Designing an antibody Fv against a glutaredoxin-like protein

This site on a glutaredoxin-like protein from Protostomia mixes charged side chains, aromatic rings and small residues that leave the backbone within reach. An antibody must cover the nonpolar parts while finding partners for the polar groups it buries. All structures and binding outcomes here are computed, not measured.

Target: MILSCQSPPGKRLPELTLYTKTPCPLCDDALEALSPALHRVTLRKVDITLPENRRWYKLYRYDIPVFHLNGAFLMKHRGDMKVLLEALEAWEGAESR

Starting design: VH: QVQLVESGGGLIQPGGSLRLSCAASGFTIRLQHMSWVRQAPGKGLEWVSVITNRGSIYYADSVKGRFTISRDNSKNTLYLQMNSLRAEDTAVYYCARFNYSRFSFDYWGQGTLVTVSS VL: QSALTQPPSASGSPGQSVTISCTGTSSDDDYDFAVSWYQQHPGKAPKLMIYEDSQRPSGVPDRFSGSKSGNTASLTVSGLQAEDEADYYCSSAHAETLISVFGGGTKLTVL

Predicted starting complex, target first:
């Protein structure tokens, strides 16, 4: 199951993908650490234990939580607000219409 | 909207050099994986090179040592420097963004034609 | 790099279904794990139709579907329409390096 959220506010928000499982207390903690900035992204959760996500399980099973931003690796093991904010500033500054 | 626009193609003699540019808009090139893919007239797609979001660079064996991929983050532009051009390098050159979360090339430019002929 | 083999051509009548195969050699499961499909009309850039074997990007009609079994991926186009006449390419990449490969392409003709 892919827990993705379409980007309703103008298609301009970058997609933050979290590779996780159920349950994943470390993943929950990582999202909580990022909560002040989550309104600036479209959050998509990928449960790596689902059959359709077996490839992500093989890749990330020892590394979750793993975050990608706009389809590129961002960080792993925890939610680092400094890392996310720097990436968001770069994305938002380069955005054009 | 994401847009990729290639330029710099043209007619060149064997042994010559060209630099291709790919101007990106709608995203920051610094944070993304970017590739060049080429297509010889009447032929299929051939991957040429990638620069990853963290700066790792790889080339197809057919161009290694002759082509150099690079980017200028301040101009949001990807480059392909092509040296020692050969007739078999004749192709339309596309830049494409690789989305790692979807493991695919999600956006492509329109392409720029390079013709290598004596 | 791995090679991906596609039939050079395929055809079907309007309203019918056509399946295009993409067969690879075996590769390291940790690094070469997903197939994507691209449609290319003459003179145009390729367009992503299917990613991660079977997923459709937004805006791609649900009559395009993908599957994978073993080392063979399949693209099925149902309810064929004239505009589906195009070249179709499968692709995969190495998970660590992103070195990519494309199949040789399949020209789909709508009769």
């Amino acid at each position: 199951m892919i827990l993705s959220c379409q980007s309703p506010p103008g298609k301009r928000l970058p997609e933050l993908t979290l590779y996780t499982k159920t349950p994943c207390p470390l993943c929950d903690d990582a999202l909580e650490a990022l909560s002040p900035a989550l309104h600036r992204v479209t959050l998509r959760k990928v449960d790596i234990t689902l059959p359709e996500n077996r490839r992500w399980y093989k890749l990330y099973r020892y590394d979750i939580p793993v975050f990608h931003l706009n389809g590129a690796f961002l960080m792993k093991h925890r939610g680092d607000m400094k890392v996310l904010l720097e990436a968001l500033e770069a994305w938002e500054g380069a955005e054009s219409r | 909207q994401v847009q990729l626009v290639e330029s710099g193609g043209g007619l060149i003699q064997p042994g010559g050099s060209l630099r291709l540019s790919c101007a990106a808009s709608g995203f920051t090139i610094r944070l993304q994986h970017m590739s060049w893919v080429r297509q010889a007239p009447g032929k299929g797609l051939e991957w040429v090179s990638v620069i990853t979001n963290r700066g790792s660079i790889y080339y197809a064996d057919s161009v290694k040592g002759r082509f150099t991929i690079s980017r200028d983050n301040s101009k949001n532009t990807l480059y392909l420097q092509m040296n020692s051009l050969r007739a078999e390098d004749t192709a339309v050159y596309y830049c494409a963004r690789f989305n790692y979360s979807r493991f695919s090339f999600d956006y492509w430019g329109q392409g720029t034609l390079v013709t290598v002929s004596s | 790099q791995s090679a991906l083999t596609q039939p050079p051509s395929a055809s079907g009548s309007p309203g019918q279904s056509v399946t295009i195969s993409c067969t690879g050699t075996s590769s390291d499961d940790d690094y070469d794990f997903a197939v994507s499909w691209y449609q290319q009309h003459p003179g145009k850039a390729p367009k992503l139709m299917i990613y991660e074997d079977s997923q459709r990007p937004s805006g791609v009609p649900d009559r395009f579907s993908g599957s994978k079994s073993g080392n063979t991926a399949s693209l099925t186009v149902s309810g064929l329409q004239a505009e589906d006449e195009a070249d179709y390419y499968c692709s995969s990449a190495h998970a660590e390096t992103l070195i990519s490969v494309f199949g040789g392409g399949t020209k789909l003709t709508v009769l």

Numbering runs sequentially along each chain. Antibody residues are marked heavy or light, and unmarked residues belong to the target. Each design modifies the parent, meaning the best design so far.

1. Heavy T28 in CDR-H1 rests against A90, while light D32 in CDR-L1 has no lasting contact. Gain, loss or no change from heavy T28A with light D32E? A predicted gain, and this design becomes the parent. The alanine only grazes A90 and A94, while the glutamate forms a salt bridge with K58. Its extra reach may explain the gain, though neither change is tested alone.

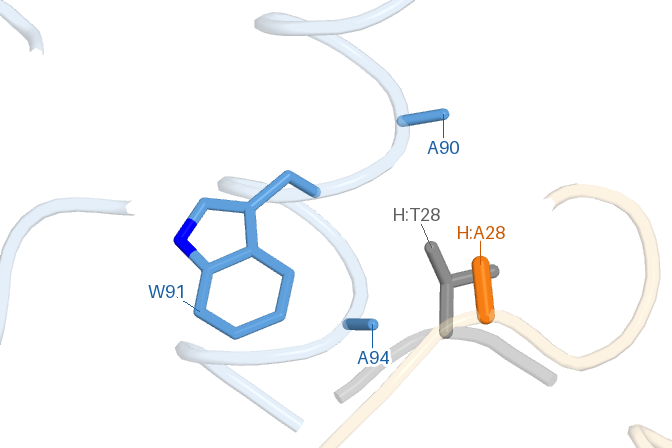
Heavy T28A beside A90, W91 and A94, with the old side chain gray, the new one orange and target residues blue. Throughout, dashed lines are the polar contacts of just the one model drawn; only those that persist from model to model count as bonds in the text.

2. Heavy N53 in CDR-H2 lies against A72 and hydrogen-bonds to the F73 backbone, and heavy N99 in CDR-H3 brushes G71. Evaluate heavy N53L with heavy N99Q: better binder, worse binder, or equivalent? A far worse binder, by prediction. No reliable binding geometry emerges. Leucine cannot make the hydrogen bond, which may matter, but either change could be responsible.

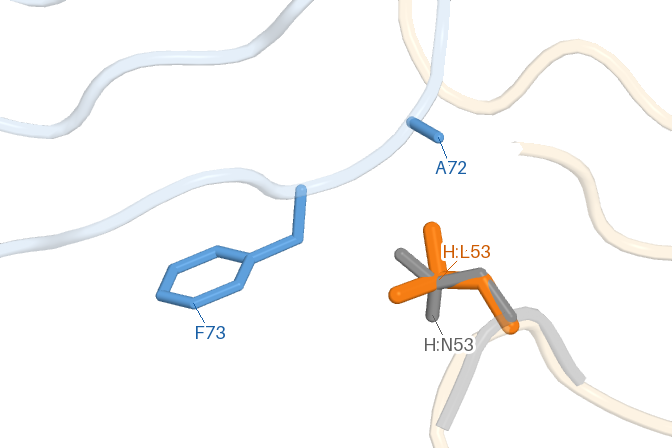
Heavy N53L near A72 and F73, overlaid on the parent's pose.

3. Heavy A28 grazes A90 and A94. Light F33 in CDR-L1 packs against R55 and W56, and its backbone hydrogen-bonds to R55. Does heavy A28D with light F33Y reduce affinity? Yes, predicted affinity falls steeply. The antibody's placement becomes uncertain. The new carboxylate or hydroxyl may be hard to accommodate, but their effects cannot be separated.

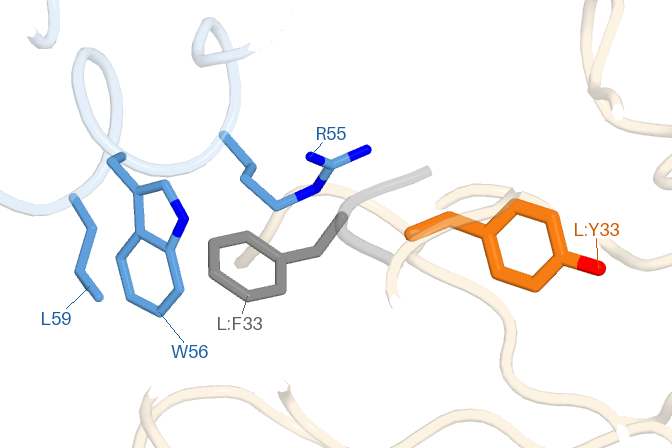
Light F33Y near R55, W56 and L59, overlaid on the parent's pose.

4. Heavy Y100 in CDR-H3 packs against W56, L59 and H68 and shares a backbone hydrogen bond with G71. Does the heavy Y100R variant bind more tightly than the parent? No, it is predicted to bind far less tightly. It has no dependable pose, probably because a flexible, charged side chain is a poor substitute for a ring on this largely nonpolar patch.

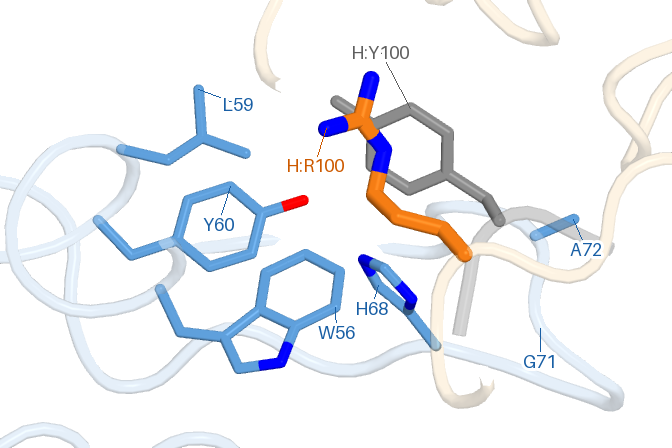
Heavy Y100R among W56, L59, Y60, H68, G71 and A72.

5. Heavy Q32 in CDR-H1 hydrogen-bonds to the N70 backbone, and heavy S101 in CDR-H3 to H68. Gain, loss or no change from heavy Q32D with heavy S101V? A large predicted loss. The complex is left poorly defined. Valine lacks a hydroxyl for H68, and aspartate may be costly to bury, so either could be at fault.

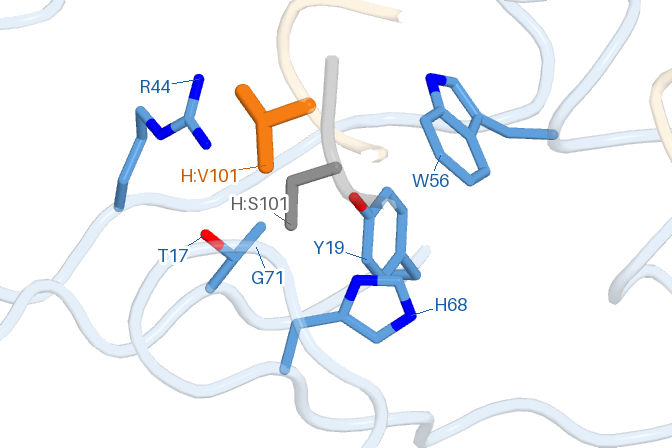
Heavy S101V with T17, Y19, R44, W56, H68 and G71.

6. Heavy L31 in CDR-H1 sits against A90, and light E52 in CDR-L2 forms a salt bridge with R55. Evaluate heavy L31G with light E52K: better, worse, or equivalent? Much worse in the prediction. No convincing pose remains. Glycine removes a nonpolar contact and lysine puts a positive charge near R55, and both plausibly hurt.

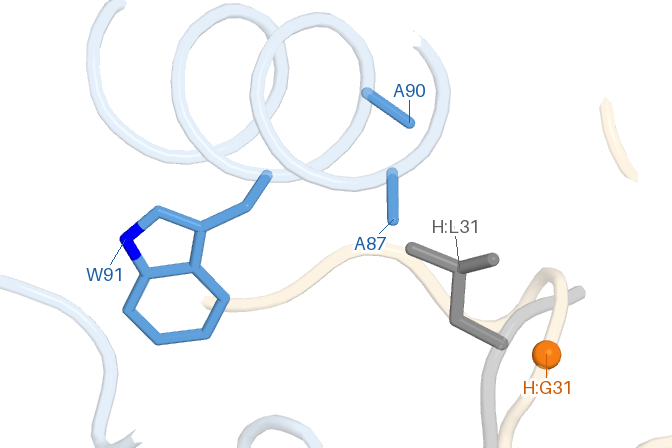
Heavy L31G near A87, A90 and W91, overlaid on the parent's pose.

7. Light F33 lies against R55 and W56, while light A95 in CDR-L3 has no persistent contact. Does light F33K with light A95M reduce affinity? Yes, modelled affinity drops. The methionine now packs against R55 and W56, but the lysine holds no contact, and the salt bridge from light D53 to R55 disappears. Repulsion between the lysine and R55 is one possible cause, and displacement by the methionine is another.

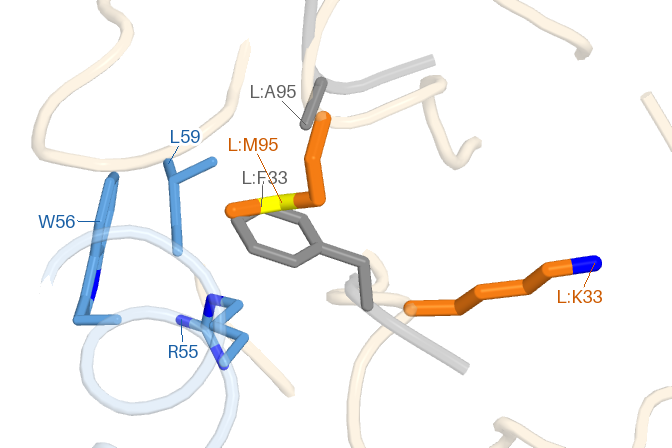
Light F33K and light A95M beside R55, W56 and L59.

8. Light F33 offers its ring to R55 and W56 and its backbone to R55. Does the light F33D variant bind more tightly than the parent? No, about as tightly, by prediction, and the parent stays. Aspartate only skims R55. The ring therefore seems dispensable, perhaps because a negative charge near the arginine offsets the lost packing.

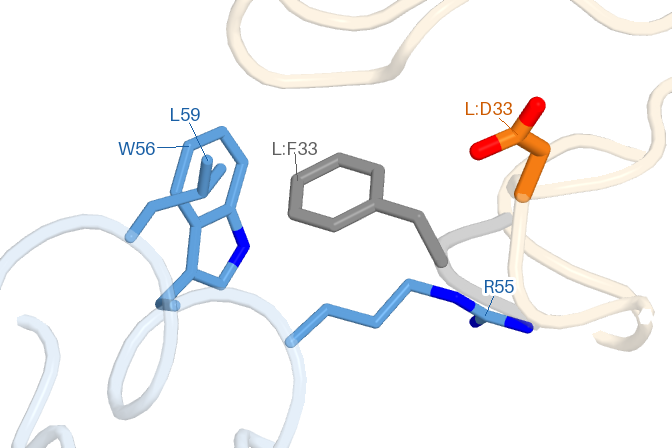
Light F33D beside R55, W56 and L59.

9. Heavy N99 makes only glancing contact with G71. Gain, loss or no change from heavy N99S? A large computed loss. The antibody no longer finds a well-defined position. So slight a contact does not explain this, although the asparagine might help shape CDR-H3.

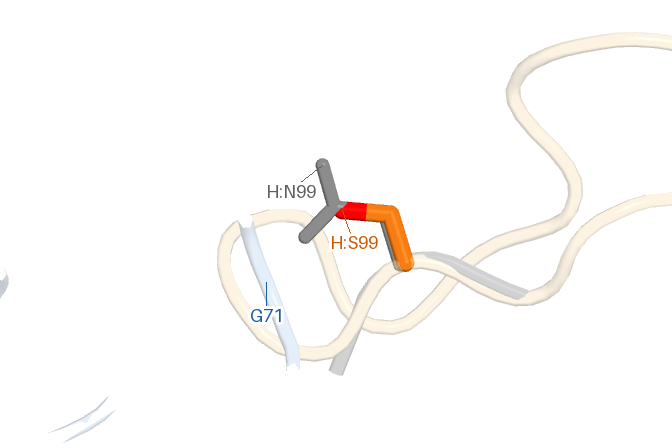
Heavy N99S near G71, overlaid on the parent's pose.

10. Heavy R102 in CDR-H3 forms a salt bridge with E15 but sits near the like charge of R44. Evaluate heavy R102D: better, worse, or equivalent? Roughly equivalent as modelled, so it is not adopted. The aspartate makes no lasting contact, and light F33 stops packing against R55 and W56. Losing an attraction and a repulsion together may leave little net effect.

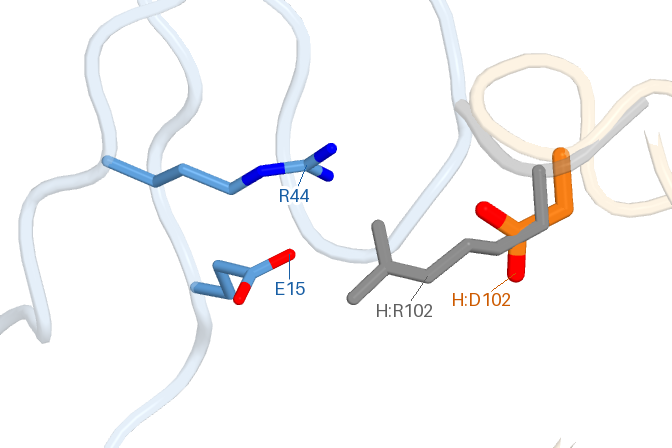
Heavy R102D with E15 and R44.

11. Heavy N99 brushes G71, and light F33 contacts R55 and W56. Does heavy N99Q with light F33Y reduce affinity? Yes, sharply, according to the prediction. The pose is unresolved. Design 9 makes heavy position 99 a suspect, but light F33Y also appears in design 3, and neither change is isolated.

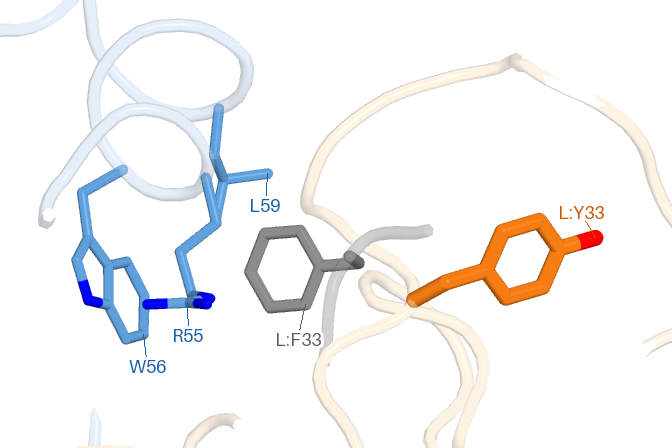
Light F33Y beside R55, W56 and L59, overlaid on the parent's pose.

12. Heavy N99 lies at the edge of G71, and heavy S101 hydrogen-bonds to H68. Does heavy N99G with heavy S101R bind more tightly than the parent? No, expected binding is far weaker. No trustworthy pose is found. Glycine may loosen the loop, while arginine brings bulk and positive charge toward H68 and R44, and either might suffice.

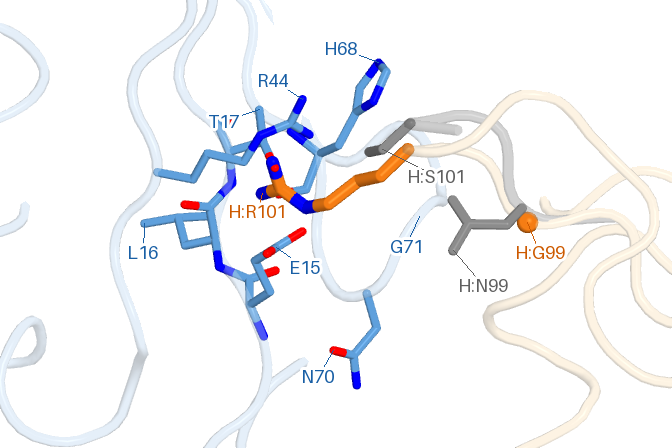
Heavy S101R and heavy N99G near E15, R44, H68, N70 and G71, overlaid on the parent's pose.

13. Heavy A28 just reaches A90 and A94. Gain, loss or no change from heavy A28E? Essentially no predicted change, and the parent is kept. Glutamate packs against both alanines and forms a salt bridge with R97. The cost of stripping water from the charges may cancel the benefit. Negative charge at this position is thus unlikely by itself to explain design 3.

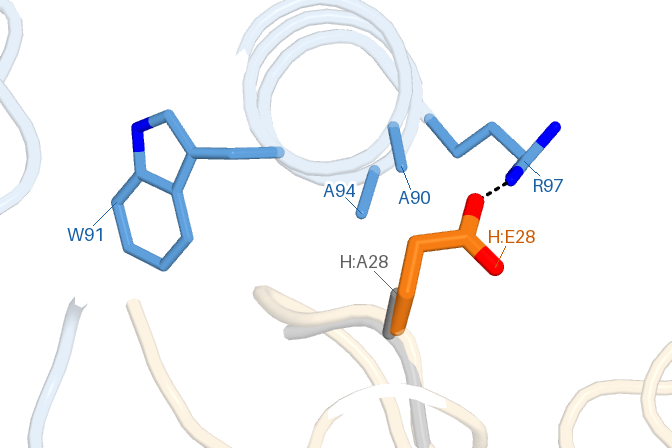
Heavy A28E with A90, W91, A94 and R97.

14. Heavy F98 in CDR-H3 grazes G71, and light A34 in CDR-L1 grazes R55. Evaluate heavy F98Q with light A34L: better, worse, or equivalent? Far worse, as computed. The binding geometry becomes unreliable. These faint contacts explain little, but the ring might support its loop, or leucine might crowd R55.

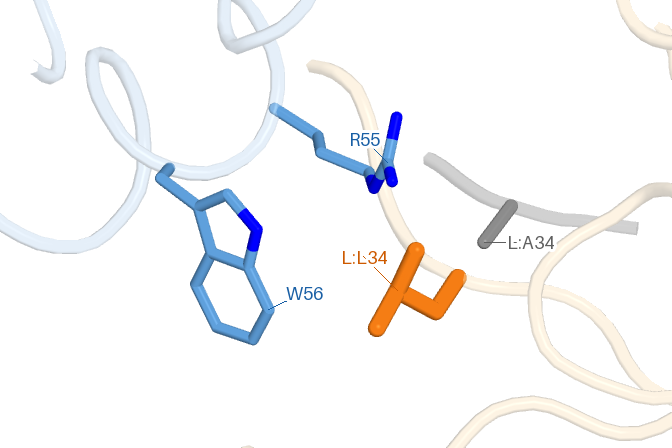
Light A34L beside R55 and W56.

15. Heavy H33 in CDR-H1 packs against A72. Does heavy H33N reduce affinity? No, it raises predicted affinity greatly, and this design becomes the parent. Asparagine only lightly touches G71 and A72. Light Y31 gains contact with L59, while light F33 loses its packing and its hydrogen bond. The contacts alone do not account for so large a gain, but a smaller side chain may let the antibody settle better against the target.

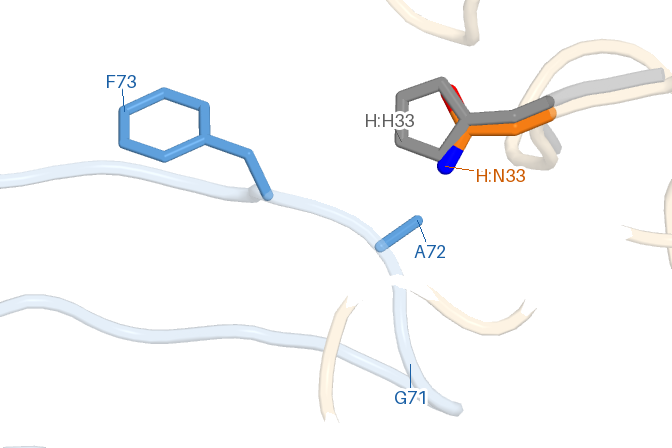
Heavy H33N beside G71, A72 and F73.

16. Heavy Q32 hydrogen-bonds to the N70 backbone, and heavy S101 to H68. Does heavy Q32M with heavy S101T bind more tightly than the parent? Yes, more tightly in the prediction, and both changes are kept. Methionine packs against G71 and W91, and threonine preserves the bond to H68. Heavy L31 gains packing on A90 and heavy N99 on G71, and light F33 regains its hydrogen bond. Heavy Y100 leaves W56, light Y31 leaves L59, and heavy R102 is no longer near R44. Added nonpolar contact with the hydroxyl retained is a likely explanation, though neither change can be credited alone.

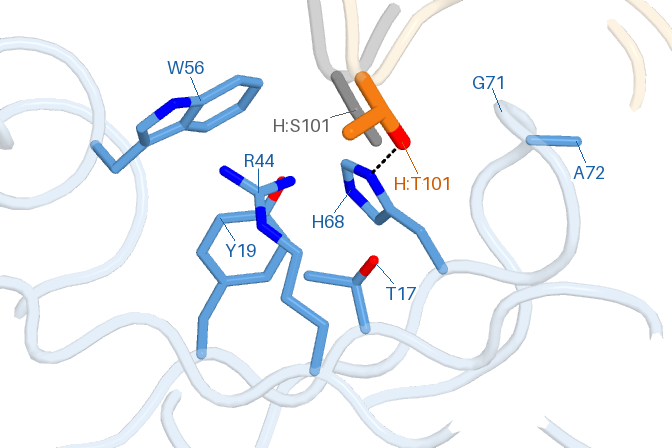
Heavy S101T with T17, Y19, R44, W56, H68, G71 and A72.

Design 16 is the best overall, carrying heavy T28A, Q32M, H33N and S101T with light D32E. It has a confidently modelled interface and is predicted to bind far better than the starting design.

Final design: VH: QVQLVESGGGLIQPGGSLRLSCAASGFAIRLMNMSWVRQAPGKGLEWVSVITNRGSIYYADSVKGRFTISRDNSKNTLYLQMNSLRAEDTAVYYCARFNYTRFSFDYWGQGTLVTVSS VL: QSALTQPPSASGSPGQSVTISCTGTSSDDDYEFAVSWYQQHPGKAPKLMIYEDSQRPSGVPDRFSGSKSGNTASLTVSGLQAEDEADYYCSSAHAETLISVFGGGTKLTVL

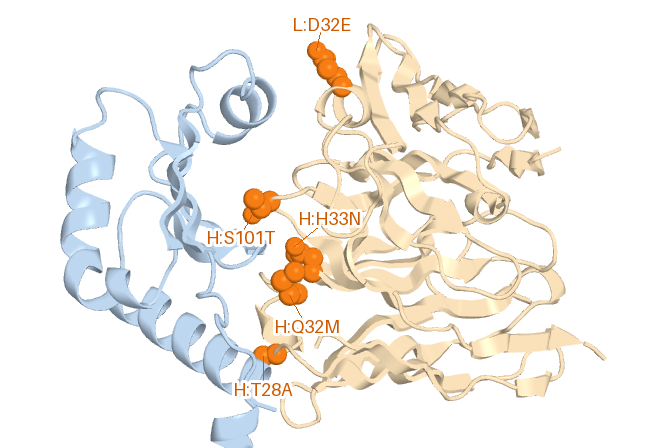
The final complex, with the target pale blue, the antibody pale orange and side chains that differ from the start as orange spheres.

The predictions favor a binder centered on H68 and G71. Single changes give the clearest evidence: keep the aromatic ring of heavy Y100, keep heavy N99, and prefer asparagine to histidine at heavy position 33. Paired changes and modelled contacts also support a small hydroxyl side chain at heavy 101 for H68, and heavy N53 for the F73 backbone. Nonpolar heavy F27, L31 and M32 cover W91, while acidic light E32 and D53 meet K58 and R55.

The predictions disfavor arginine at heavy 100, every replacement tried at heavy 99 and, less certainly, lysine near R55. Heavy positions 28 and 102 and light position 33 each tolerate an acidic residue without benefit, so a new salt bridge alone is no promise of tighter predicted binding.